Mutating a minibinder against a Reinekea acetyltransferase

The target is a GNAT family acetyltransferase from Reinekea, possibly one domain of a longer protein.

Target sequence: MVEIRKAADSELDQIKTLSVADDQVKFVGVLADLLQEVPNTWHLHVITADKKIVGFFNIDVGYSSNYSFAGSDELGLRTFFIDSGHQGKGYGKAAVLALEPYLTITYSGWASAVLTVNCKNKSAYNCYVNGGFKDTGDLFHGGNAGPQHIMRLSLAGHSVIA

The binder is a helical miniprotein of 94 residues.

Starting design: SARERIREQFEGYEFPDDPESAEFAQEMHEQFAARLRELAADPDATLEELRQLKIDYIDQFQGNAEALKRFLALLVRNGVLDELFDLEDRLARR

The site spans the target's helical stretch from Lys26 to Leu34, the segment from Arg78 to Ser84, the region from Asn118 to Tyr128, and a loop bearing Asn144 and Ala145. All structures and effects described here come from a prediction model's view of the interface, not from measurement. Each step mutates the running best and is compared with it.

Step 1. R51Y is predicted to be harmless. Arg51, in binder helix 3, only grazes the target's Glu37, whereas tyrosine rests against it. The added contact brings no evident benefit, and the starting design remains the running best.

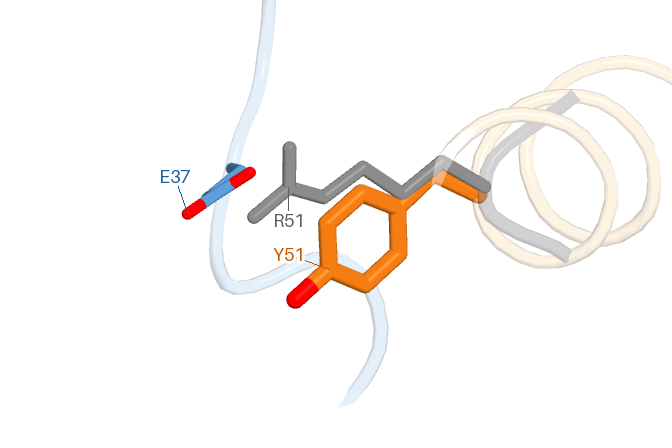
R51Y beside the target's Glu37, with the old side chain gray, the new one orange and target residues blue. The close-ups each come from a single predicted structure, whose polar contacts are dashed; some don't hold up in repeat predictions, and the text doesn't count them.

Step 2. Q9K/Q62Y is predicted to weaken binding and is dropped. Gln62, in the loop after binder helix 3, hydrogen bonds to the backbone of the target's Leu77, Thr79, Phe80 and Thr116. Tyrosine gives up these bonds and lies against the target's Arg78, Thr79 and Phe81. In helix 1, the new lysine shifts from the target's like-charged Lys26 to Val30. The lost hydrogen bonds are a plausible cause, but either mutation could contribute.

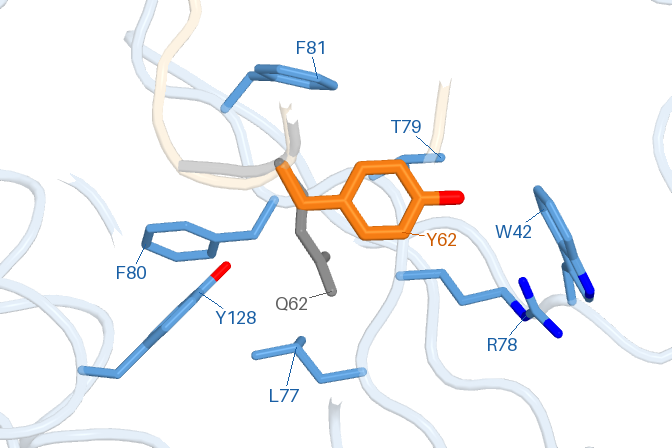
Q62Y with target residues including Leu77, Arg78, Thr79, Phe80 and Phe81.

Step 3. Q62S is predicted to stabilize the complex and becomes the running best. Serine loses the bonds to the target's Leu77 and Thr116, but keeps those to the Thr79 and Phe80 backbone and uses its hydroxyl to bond with Tyr128. Nearby, the binder's Asp59 now leans on the target's Arg78 and bonds to the Thr79 backbone. A short polar side chain may satisfy this pocket with less crowding.

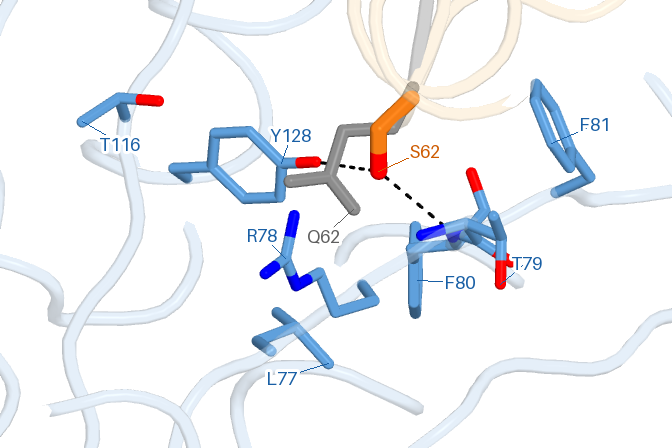
Q62S with target residues including Thr79, Phe80, Thr116 and Tyr128.

Step 4. R51Q leaves predicted binding about the same. Glutamine hydrogen bonds to the backbone of the target's Leu35 and Glu37, in a loop that arginine only brushes. Such exposed bonds may do little more than replace bonds to water. Arg51 stays.

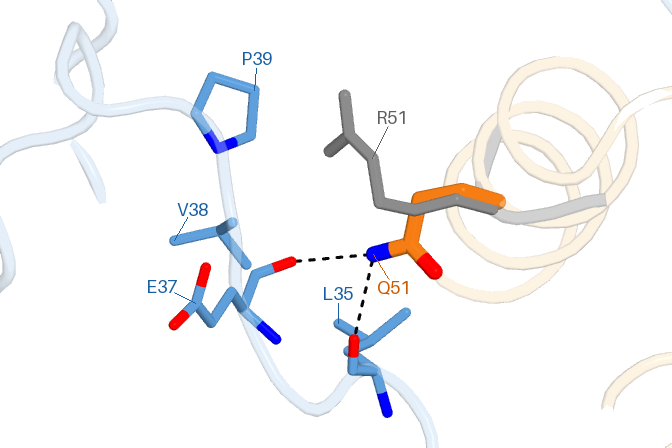
R51Q near the target's Leu35, Glu37, Val38 and Pro39.

Step 5. Q9E is neutral by the model and is not kept. Like glutamine, glutamate at this helix 1 position hardly reaches the target's Lys26 and Val30. Elsewhere, the binder's Arg51 gains a salt bridge to the target's Glu37, while its Ile58 loses touch with the target's Leu35.

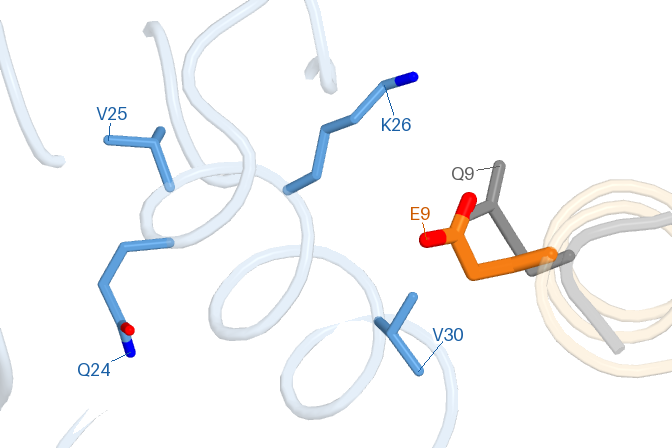
Q9E near the target's Lys26 and Val30.

Step 6. S62L/K69F is a predicted loss, so the running best stands. Leucine fits against the target's Arg78, Thr79, Phe80, Leu115 and Tyr128, but cannot make serine's side-chain hydrogen bonds, and the binder's Asp59 loses the contacts it gained in step 3. In helix 4, phenylalanine trades Lys69's hydrogen bond to the target's Ser84 for nonpolar contact. The mutations are not separated, but as in step 2, covering polar backbone groups without bonding to them may be costly.

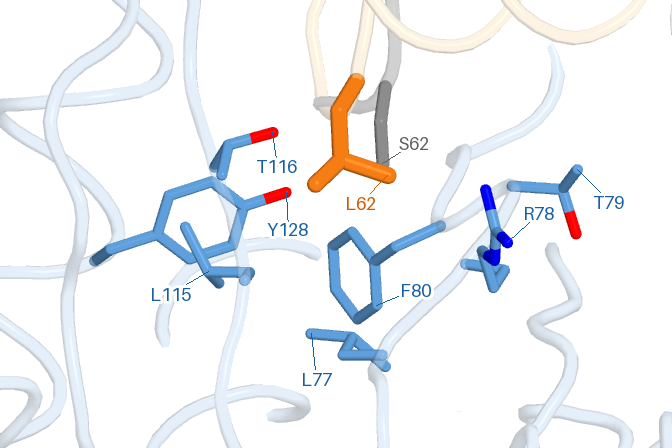
S62L with target residues including Arg78, Thr79, Phe80, Leu115 and Tyr128.

Step 7. A2S makes no real difference to the prediction. Both small residues sit against the target's Asp33 at the start of binder helix 1, and the hydroxyl adds no hydrogen bond to the target. Ala2 is retained.

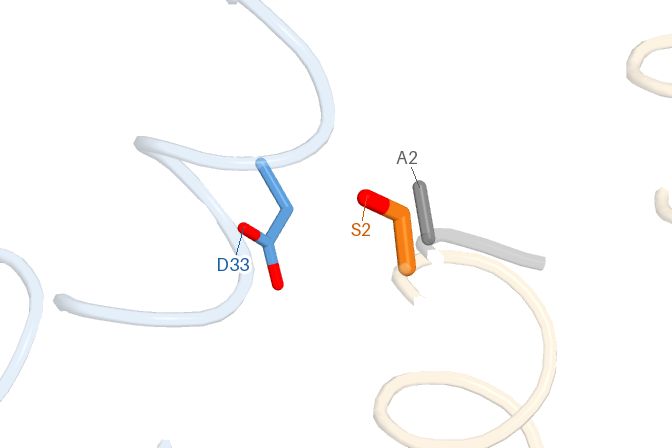
A2S beside the target's Asp33.

Step 8. E14L/I58V is predicted to be harmless but is not carried forward. Binder position 14 lies in a loop and makes no lasting target contact with either residue. In helix 3, Ile58 touches the target's Leu31, Leu34 and Leu35, while the shorter valine reaches only Leu35. The contacts do not explain why this thinner packing is tolerated.

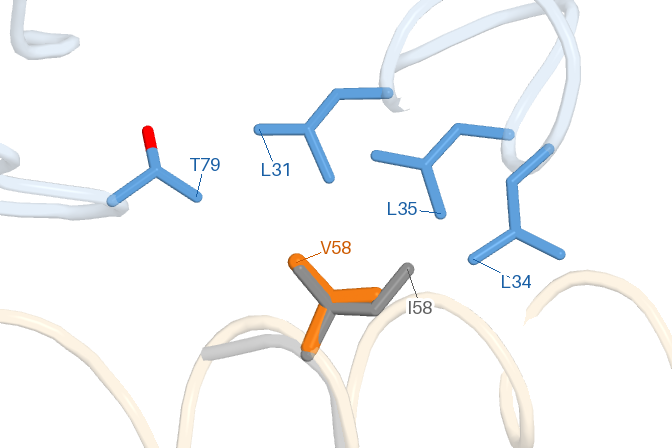
I58V with the target's Leu31, Leu34, Leu35 and Thr79.

Step 9. With E20D, the design is about as likely to bind, by the model. Glu20 in binder helix 2 lies against the target's Lys122, and the shorter aspartate scarcely meets it. This contact seems dispensable, and the running best is unchanged.

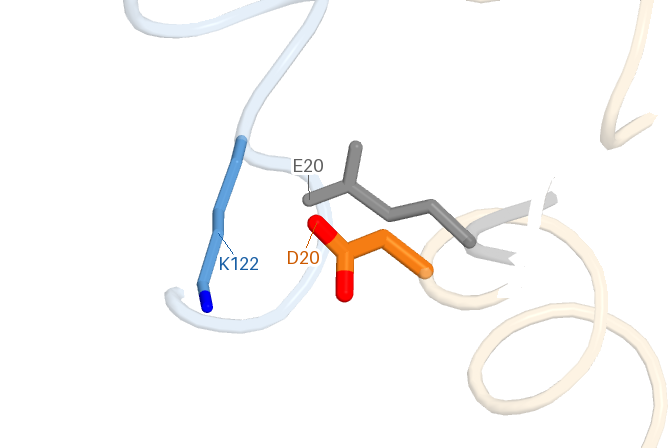
E20D near the target's Lys122.

Step 10. Q60I yields neither a predicted gain nor a loss, and Gln60 stays. This helix 3 glutamine hydrogen bonds to the target's Asn118 and Gln148. Isoleucine nestles against both instead, keeping the contact with the target's Ala145 and the main-chain bond to Asn121. Here packing appears able to substitute for polar bonds.

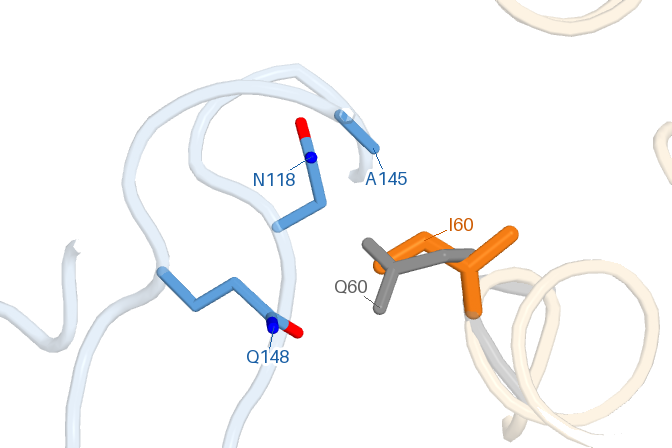
Q60I with the target's Asn118, Ala145 and Gln148.

Step 11. E27I has no clear predicted effect and is set aside. Glu27 in binder helix 2 forms a salt bridge with the target's Lys120. Isoleucine loses the bridge but still lies along the lysine, suggesting that this charge pair contributes little.

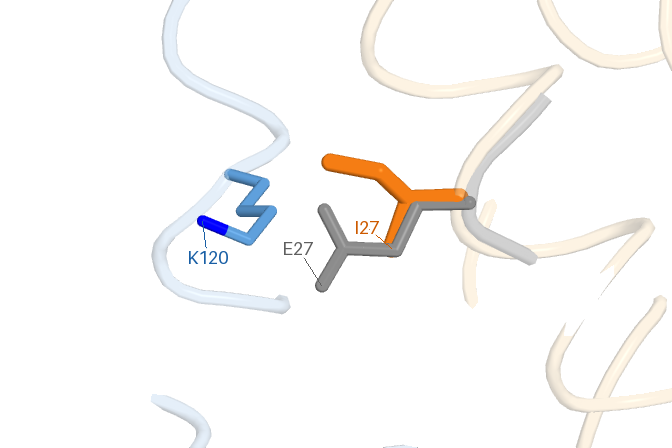
E27I beside the target's Lys120.

Step 12. G12E/L68K is predicted to destabilize the complex severely and is discarded. Leu68 in binder helix 4 sits in a hydrophobic patch formed by the target's Phe27, Leu31 and Phe81. Lysine loses Phe27 and brings a charge to the other two, the likeliest source of the damage. Binder position 12 has no stable target contact before or after, although replacing a loop glycine could also strain the fold.

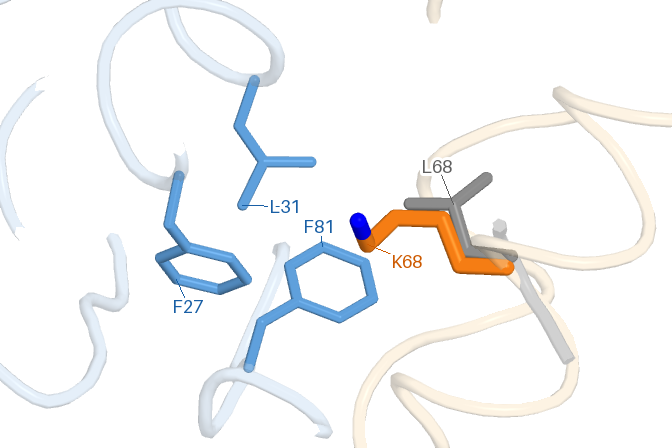
L68K with the target's Phe27, Leu31 and Phe81.

Step 13. Q9E/Q31L is predicted to strengthen binding and becomes the running best. The binder's Glu9 now rests on the target's Lys26 and Val30 and forms a salt bridge with Lys26. In helix 2, Gln31 only skims the target's Asn144 and Ala145, whereas leucine settles onto Ala145, a good nonpolar match. The binder's Arg51 also pairs with the target's Glu37, though it does so in steps 5 and 7 without benefit. Since Q9E alone is neutral, the gain probably needs the leucine, either by itself or together with Glu9.

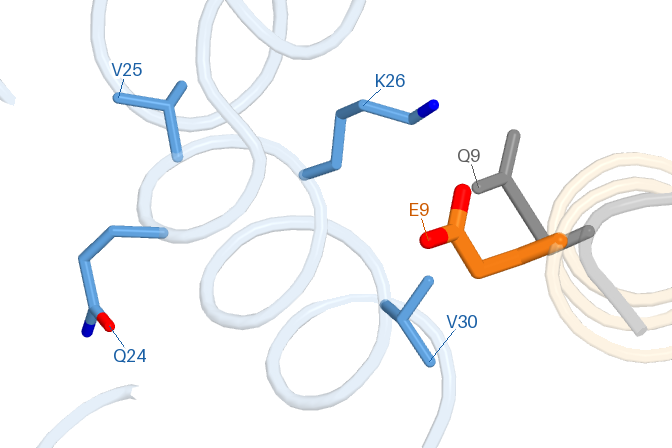
Q9E near the target's Lys26 and Val30.

Step 14. E8A/R51Q is predicted to leave the complex about as stable, and neither mutation is kept. Position 8 in binder helix 1 has no persistent target contact. Gln51 exchanges arginine's salt bridge with the target's Glu37 for bonds to the Leu35 and Glu37 backbone, again suggesting a permissive position.

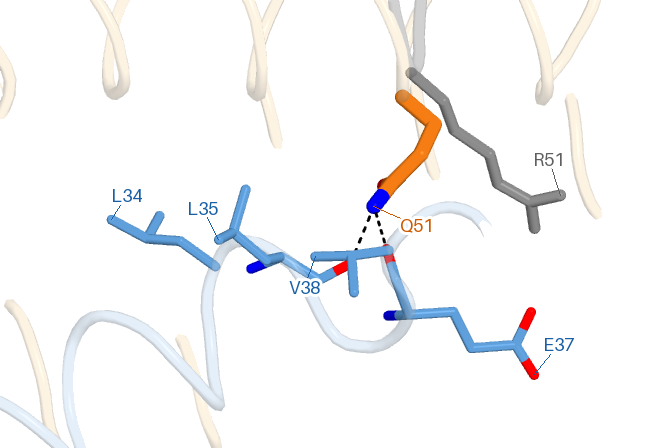
R51Q near the target's Leu34, Leu35, Glu37 and Val38.

Step 15. K69S is harmless in the model, and Lys69 remains. Serine loses the hydrogen bond to the target's Ser84 and most of the contact with Phe27. That tolerance hints that losing the same bond is not what causes the predicted loss in step 6.

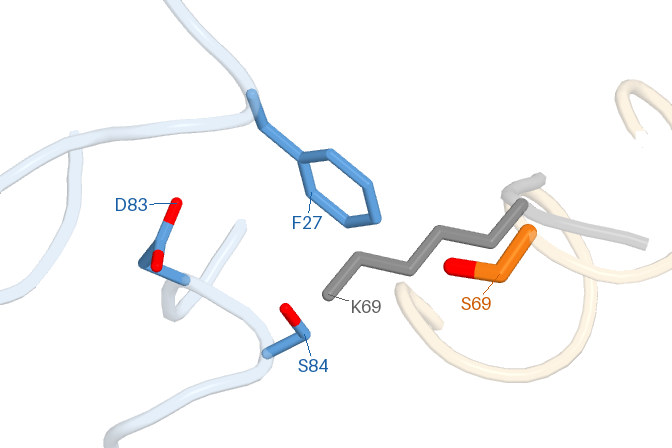
K69S near the target's Phe27, Asp83 and Ser84.

Step 16. A2P leaves the prediction essentially unchanged and is not adopted. Proline touches the target's Asp33 as alanine does, and is generally easy to accommodate at the start of a helix.

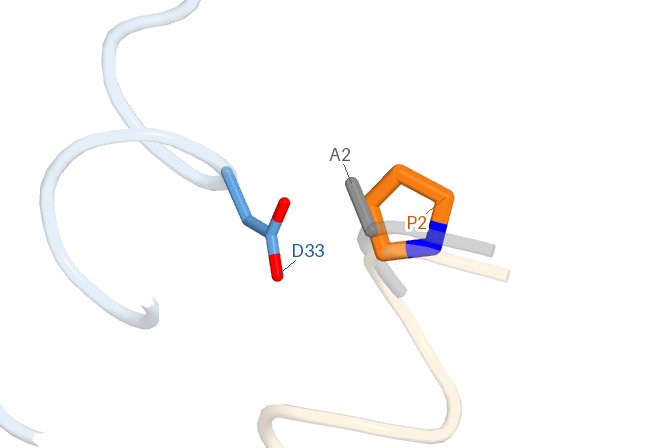
A2P beside the target's Asp33.

The best design overall comes from step 13 and carries Q9E/Q31L/Q62S. Its interface is modelled with confidence, and it is predicted to bind better than the starting design.

Final design: SARERIREEFEGYEFPDDPESAEFAQEMHELFAARLRELAADPDATLEELRQLKIDYIDQFSGNAEALKRFLALLVRNGVLDELFDLEDRLARR

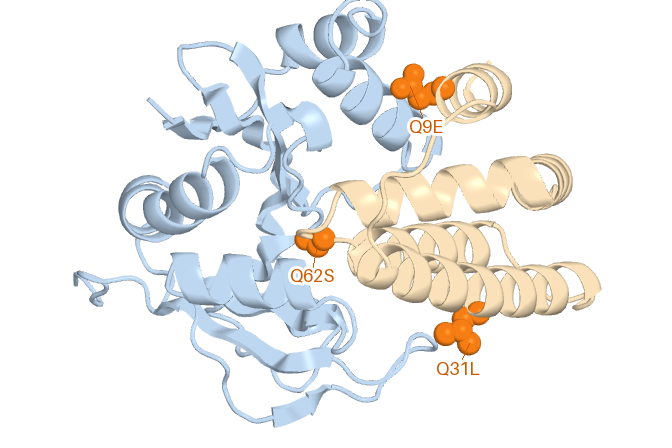
The final complex, with the target pale blue, the binder pale orange and side chains that differ from the start as orange spheres.

For this target, the predictions favor a small polar residue at binder position 62, bonding to the target's Thr79 and Phe80 backbone and to Tyr128, with the binder's Asp59 paired to the target's Arg78. They favor keeping hydrophobic Leu68 on the target's Phe27, Leu31 and Phe81, a patch that the binder's Phe61 and Ala65 also help cover. Leucine at binder position 31, against the target's Ala145, is favored in combination with glutamate at 9, facing the target's Lys26.

Binder positions 2, 20, 27, 51, 58, 60 and 69 each accept at least one substitution with little predicted effect. The changes to avoid are a charge at 68 and a bulky, largely nonpolar side chain at 62, though both lessons are inferred from double mutants.